Engineer: How does a nanobody grip a surface where greasy side chains lie among lysines and glutamines? It has to cover the hydrocarbon without stranding charged and polar groups. The target is the putative mRNA interferase YoeB from Bacteroidota.

Target sequence: MDIIYYDEALADIEFWKKSGNKTIQKKIQQLIIAILKDPYEGIGKPEPLKHDLSSLWSRRINREHRIIYQILNDALHIHSLRGHYK

Starting nanobody: QVQLVESGGGLVQAGGSLRLSCAASGRDFDLYAMAWFRQAPGKEREFVAAVLDPDYTKYADSVKGRFTISRDNAKNTVFLQMNSLKPEDTAVYYCAAQRLLSGLRRPDKYDYWGQGTQVTVSS

Co-folded model of the target and the binder:
Amino acid sequence: MDIIYYDEALADIEFWKKSGNKTIQKKIQQLIIAILKDPYEGIGKPEPLKHDLSSLWSRRINREHRIIYQILNDALHIHSLRGHYK
Amino acid sequence: QVQLVESGGGLVQAGGSLRLSCAASGRDFDLYAMAWFRQAPGKEREFVAAVLDPDYTKYADSVKGRFTISRDNAKNTVFLQMNSLKPEDTAVYYCAAQRLLSGLRRPDKYDYWGQGTQVTVSS
């Protein structure tokens, strides 16, 4: 399964790389690995998003930040890696 | 920073086997996606195989069933077992590593590269 980053997620990846925050970078990579093993169960408290019940999911990076993602056409689509989903 | 050093290349007859190794230095090896790419003279670097964890591997169609990628996170090492080698497999083989995974098959997504090891398959 391939990983596709949307524009916001690409900007978030660059933000985290430049931040020097290795703890958050490690957590993001651990969450991506966990999503690829099982998109709907595992670490980070995976939750479906109520406003788009069939498409988008969230996992926690920490108290402030989440990964927003979906599995579409046998690919992992990452929407964002910073902040909360609205 | 990660440094990658390949070994195990050489000359082998068609139908033979080789096992490539890639020793990685640095922290958090188990969080990197690891891959092998190869480049024949006059051609672009092409994807061979990638591994994120033991249950998540990808292969180029041309090597499926003949090559096996694996990793030993305790030894910070990635392997490529190459069986049933063909002259078309002749190339320099590169180990590569990707932090913050964004694509297993794309060379532009890999942040760290080894120097390469030559594999030559004689007919």

Analyst: Structures and outcomes here are computed, not measured, with each mutation's effect deduced from a prediction of the interface. Numbering is sequential along each chain, not by an antibody scheme.

The site is mostly helical, with target I3 and Y5 in a strand. The binder's L31 rests on target K26, L52 on I33 and Y56 on L36. Binder residues 100 to 102 span strand and helices, and D111 forms a salt bridge with target K17. Each variant is compared with the template, the best design so far.

Engineer: What does L31H do in the binder's CDR1?

Analyst: Predicted binding is greatly reduced. Leucine lies against target K26 and has a backbone hydrogen bond to Q29. With histidine, the nanobody cannot be placed reliably, so its new contacts are unknown.

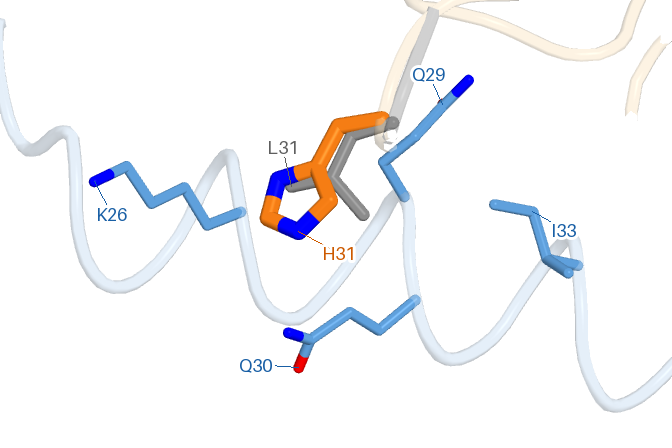
L31H overlaid on the template's pose, with the old side chain gray, the new one orange and target K26, Q29, Q30 and I33 blue. Only one of the repeated predictions is pictured each time, with dashes for its possible hydrogen bonds; some don't hold up in repeat predictions, and the text doesn't count them.

Engineer: And D53P in CDR2?

Analyst: It is predicted to be strongly deleterious. Aspartate only grazes target I33, yet the variant has no dependable binding pose. Proline may distort the loop, but the contacts offer no explanation.

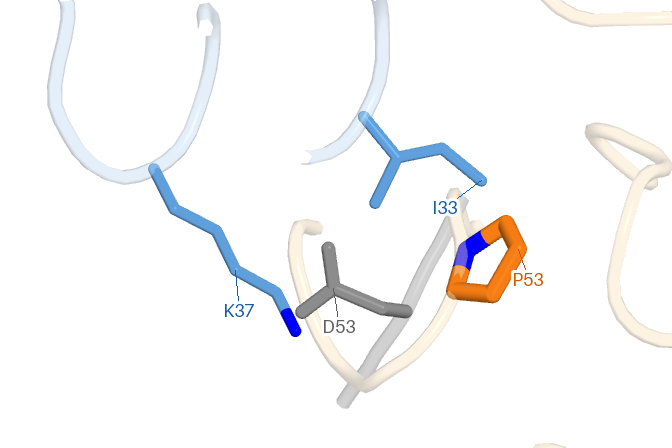
D53P overlaid on the template's pose, near target I33 and K37.

Engineer: What about L31D?

Analyst: Predicted binding is again sharply reduced, and the pose is uncertain. An acid might seem suited to target K26, but lysine also has a hydrocarbon stem, which probably favors leucine.

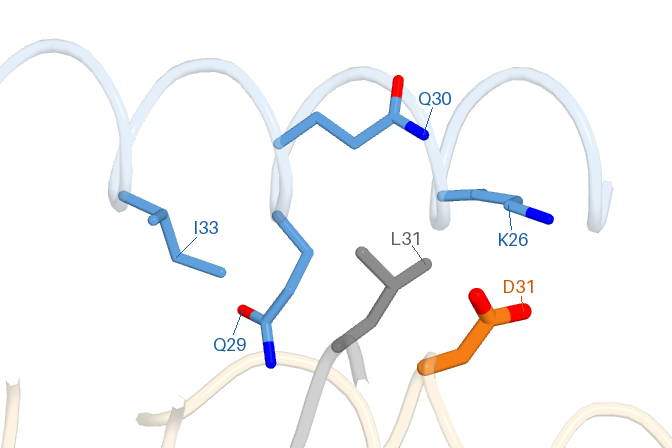
L31D beside target K26, Q29, Q30 and I33.

Engineer: How does R99Y fare in CDR3?

Analyst: It is predicted to be beneficial and becomes the template. Arginine merely brushes target K17, Q25 and Q29, whereas tyrosine packs against I13 and K17 and hydrogen-bonds to Q25. A neutral ring plausibly suits this spot better than a positive charge beside lysine. Elsewhere, binder L100 gains target Y5 and R106 pairs with target D2, while Y56 loses its packing on L36, and S102 on Y5.

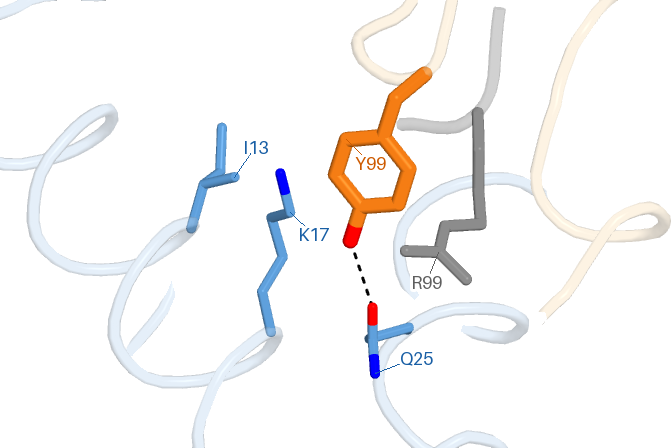
R99Y with target I13, K17 and Q25.

Engineer: And S102K, further along CDR3?

Analyst: Predicted binding is essentially unchanged, so serine stays. Serine skims target I3 and Y5, while lysine leans on Y5. Binder L101 also trades target Q29 for I3, with no evident net gain.

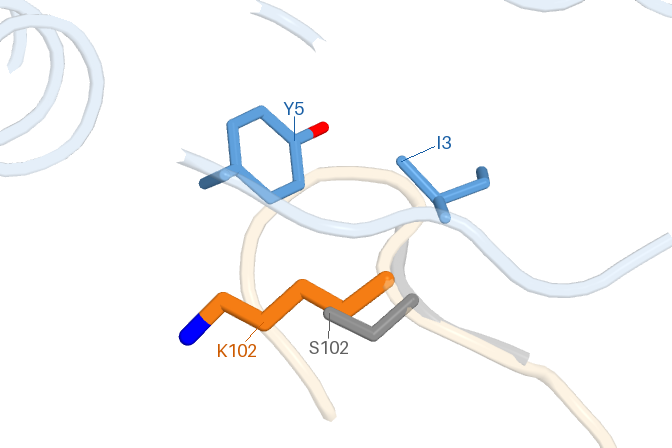
S102K beside target I3 and Y5.

Engineer: What about Y99W together with L101Q?

Analyst: The pair is predicted to be deleterious. Tryptophan covers target I13, K17 and Q25 but lacks tyrosine's hydrogen bond. Glutamine keeps the backbone bond to target Y5 while losing leucine's packing against Q29 and I33. The pose shifts, adding salt bridges but breaking binder L31's bond to target Q29. This variant cannot apportion the blame.

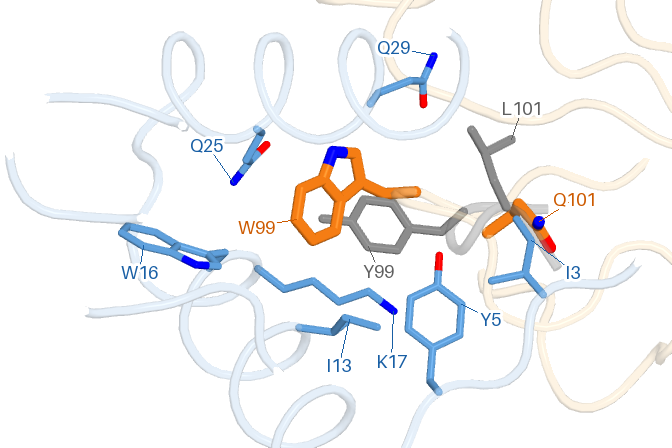
Y99W and L101Q among target residues including Y5, I13, K17 and Q25.

Engineer: What does Y99D do?

Analyst: It reduces predicted binding. Aspartate forms a salt bridge with target K17 but gives up the ring's packing and the Q25 hydrogen bond. Binder D30 also loses its bridge to target K22. Charge pairing seems a poor substitute for tyrosine.

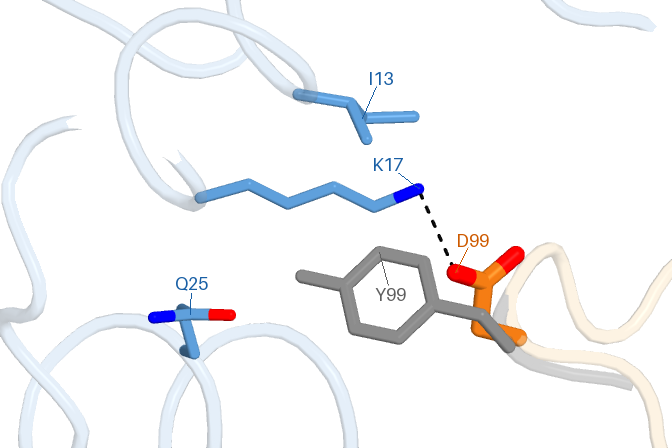
Y99D near target I13, K17 and Q25.

Engineer: And Y99H?

Analyst: This is also predicted to be deleterious. Histidine retains contact with target K17 and the hydrogen bond to Q25, but no longer packs against I13, suggesting that tyrosine's longer reach matters.

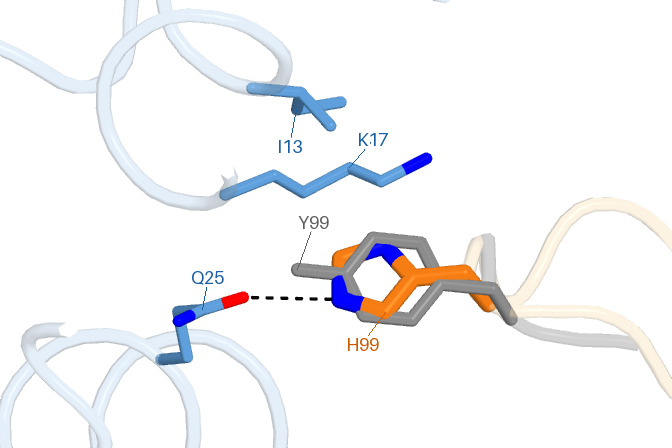
Y99H with target I13, K17 and Q25.

Engineer: How about L101I in CDR3?

Analyst: Predicted binding is reduced. The backbone bond to target Y5 survives, but packing moves from Q29 and I33 to I3 and I32. Both side chains are hydrophobic, so the cost may lie in shape, since isoleucine branches closer to the backbone.

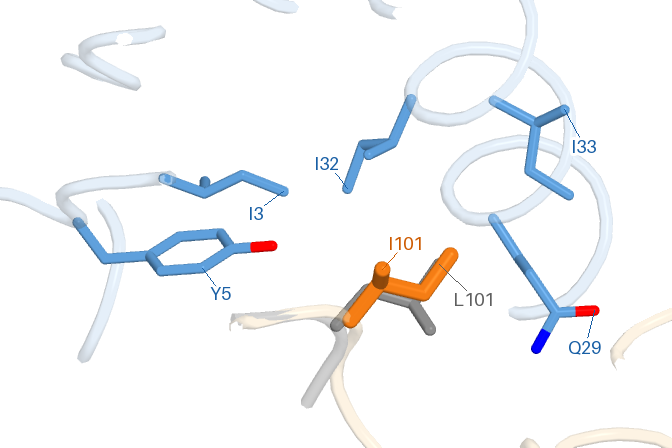
L101I among target I3, Y5, Q29, I32 and I33.

Engineer: What happens with L31I in CDR1 plus Y56F in CDR2?

Analyst: Together they are predicted to be deleterious. Isoleucine keeps leucine's contacts with target K22, Q25 and Q29 but loses K26, while phenylalanine sits on target I33 as tyrosine does. The lost K26 packing could matter, though neither mutation is isolated.

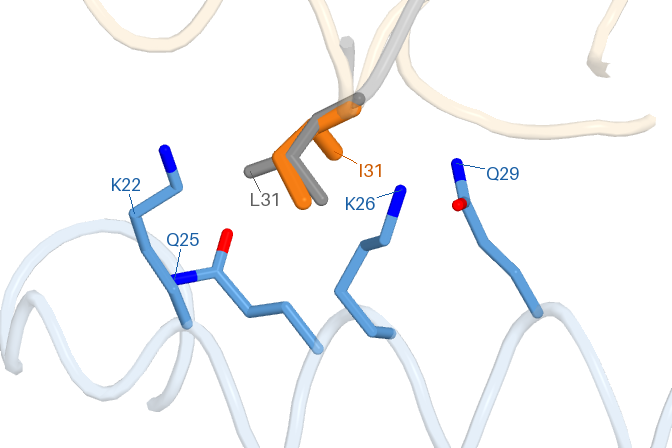
L31I beside target K22, Q25, K26 and Q29.

Engineer: And Y99W alone?

Analyst: Predicted binding is reduced. Tryptophan keeps target I13 and K17, adds packing against Q25 and Q29, and gains a backbone bond to Q29. However, the Q25 hydrogen bond disappears, as does binder R106's bridge to target D2. Broader contact apparently does not compensate.

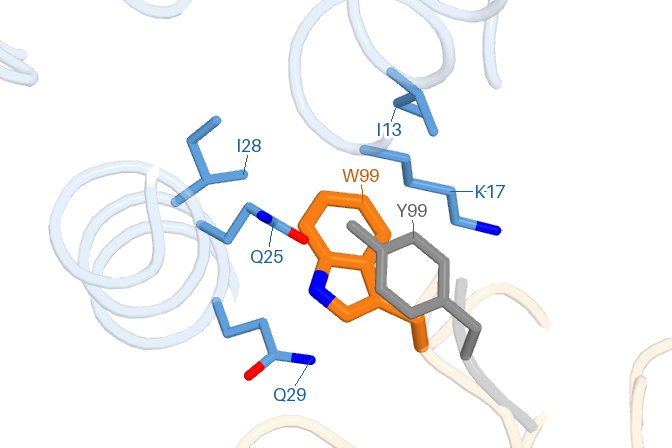
Y99W among target I13, K17, Q25, I28 and Q29.

Engineer: What about S102T?

Analyst: It is predicted to be neutral, and the template stands. Threonine settles against target Y5, which serine hardly reaches, but that contact alone seems worth little.

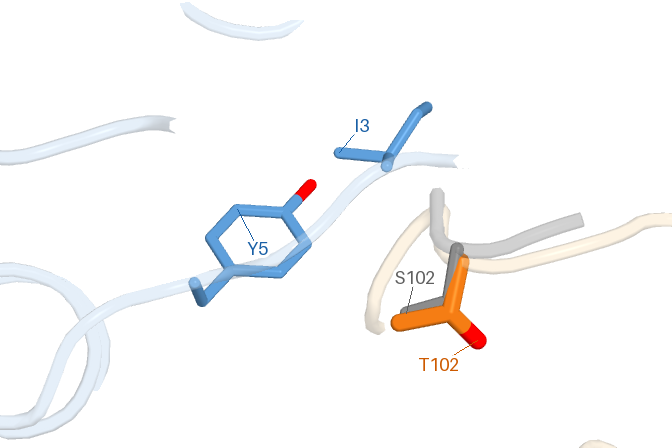
S102T near target I3 and Y5.

Engineer: And S102G?

Analyst: Predicted binding is improved, so G102 joins Y99 in the template. Glycine keeps only a faint touch on target I3 and none on Y5, so contacts do not explain the gain. Extra backbone freedom may help CDR3 settle.

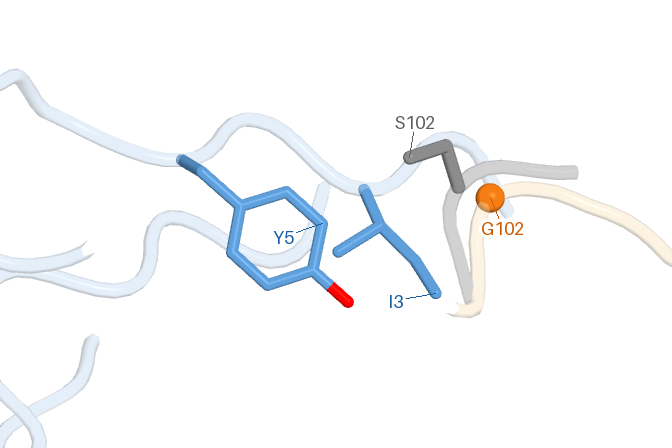
S102G with target I3 and Y5.

Engineer: How does L52V fare in CDR2?

Analyst: It leaves predicted binding about unchanged and is not kept. Valine retains leucine's contact with target I33 and adds Q29, while binder Y56 reaches target K37. Either aliphatic side chain appears to fit.

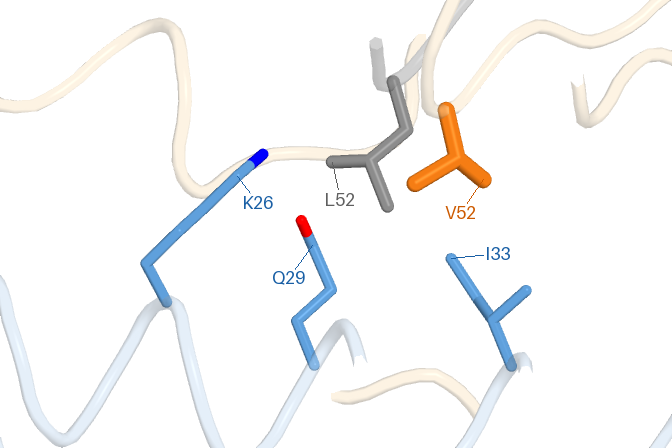
L52V beside target K26, Q29 and I33.

Engineer: What does D53G do?

Analyst: It is predicted to be strongly deleterious. Aspartate only brushes target K26 in this template, and glycine makes no consistent contact. Since proline is also costly here, aspartate may support the shape of CDR2, although the contacts cannot establish that.

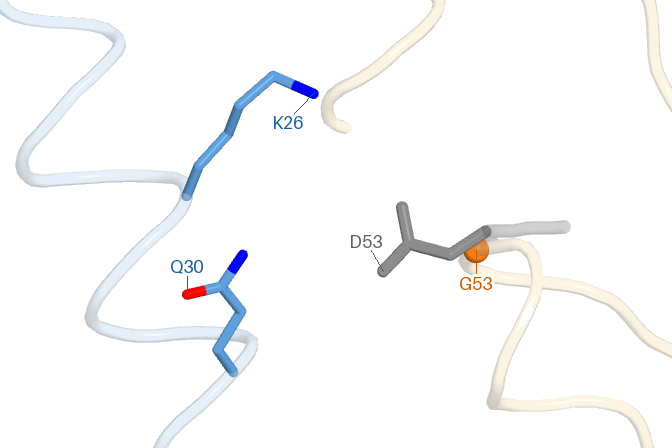
D53G near target K26 and Q30.

Engineer: What about L52V combined with G102K?

Analyst: The pair is predicted to be beneficial and becomes the template. Valine again adds target Q29 to I33, and lysine rests on target Y5, which glycine does not reach. Binder Y56 gains target K37, and L100 exchanges target Y5 and I13 for Q25 and a backbone bond to Q29. Valine alone is neutral, as is lysine against the earlier serine, so the benefit seems to depend on the combination.

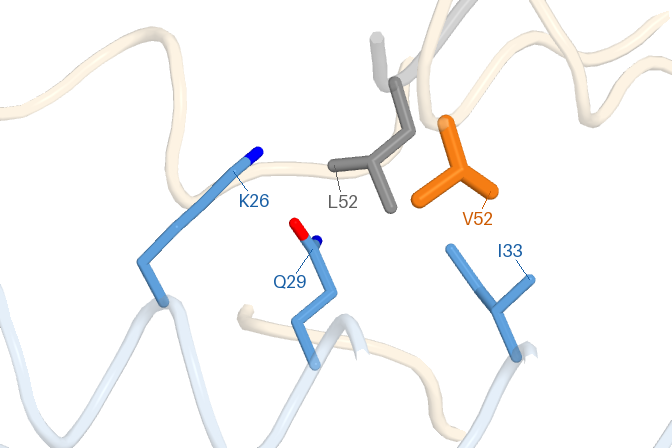
L52V with target K26, Q29 and I33.

Engineer: And D30Y in CDR1 with Y99E?

Analyst: Predicted binding is reduced. Y30 keeps the backbone bond to target K26 and packs against it, but forfeits aspartate's salt bridge to K22. E99 pairs with target K17 at the expense of the ring's packing and Q25 hydrogen bond. That echoes Y99D, though either mutation could contribute.

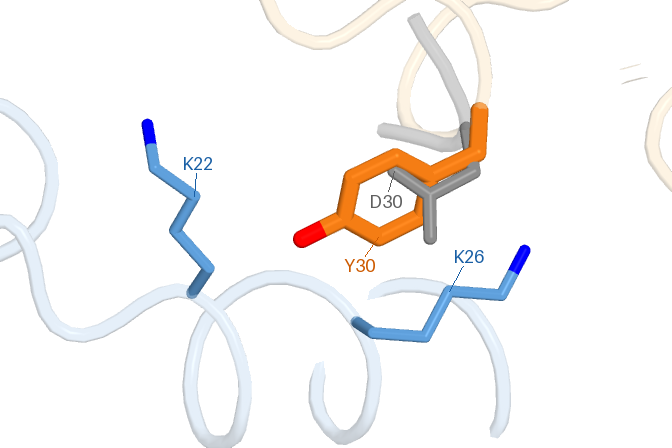
D30Y beside target K22 and K26.

Engineer: What does Y99F do?

Analyst: It is predicted to be deleterious. Phenylalanine preserves the packing against target I13, K17 and Q25 but cannot hydrogen-bond to Q25, and binder L100 loses its backbone bond to target Q29. Only a hydroxyl is removed, which suggests that its hydrogen bond matters.

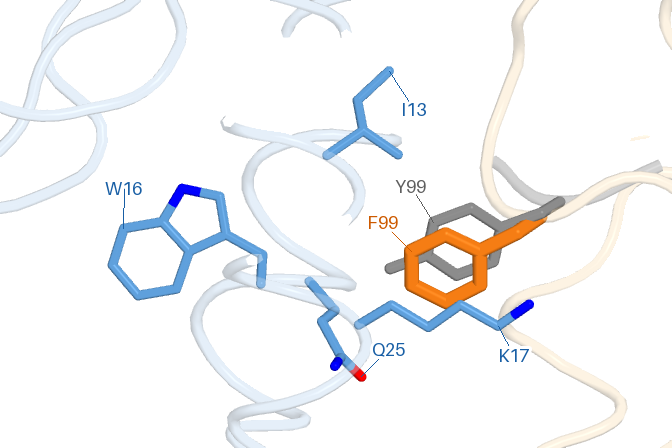
Y99F among target I13, W16, K17 and Q25.

Engineer: Which design is best overall?

Analyst: The one carrying L52V, R99Y and S102K relative to the start. Its predicted binding is greatly improved, and its interface is modelled with confidence.

Final nanobody: QVQLVESGGGLVQAGGSLRLSCAASGRDFDLYAMAWFRQAPGKEREFVAAVVDPDYTKYADSVKGRFTISRDNAKNTVFLQMNSLKPEDTAVYYCAAQYLLKGLRRPDKYDYWGQGTQVTVSS

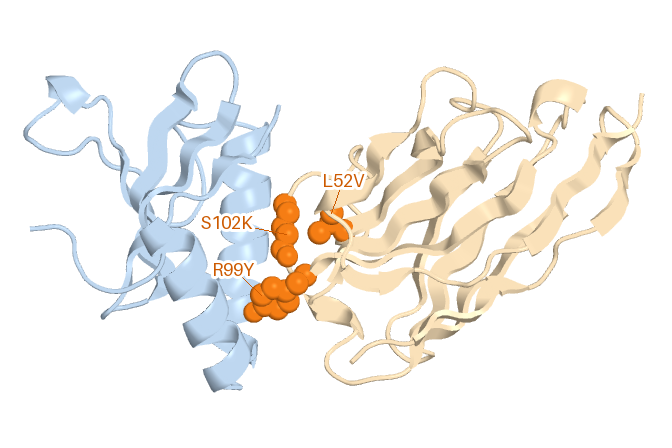
The final complex, with the target pale blue, the binder pale orange and side chains that differ from the start as orange spheres.

Engineer: So what does this target want from a binder?

Analyst: The predictions favor tyrosine at binder position 99, with its ring against target I13 and K17 and a hydrogen bond to Q25. They favor leucine at 31, lying along target K22, Q25 and K26, and leucine at 101, against I32 and L36, with backbone bonds to Q29 and Y5 respectively. Binder V52 and K102 are favored as a pair, and D53 is worth keeping despite its scant contact. Binder D28 and D30 offer acids to target K22, though their separate value is untested.

The predictions argue against histidine or aspartate at 31, proline or glycine at 53, isoleucine at 101, and charged residues or other rings at 99. At 31 and 99, the target's lysines appear better served by packing against them than by an opposite charge.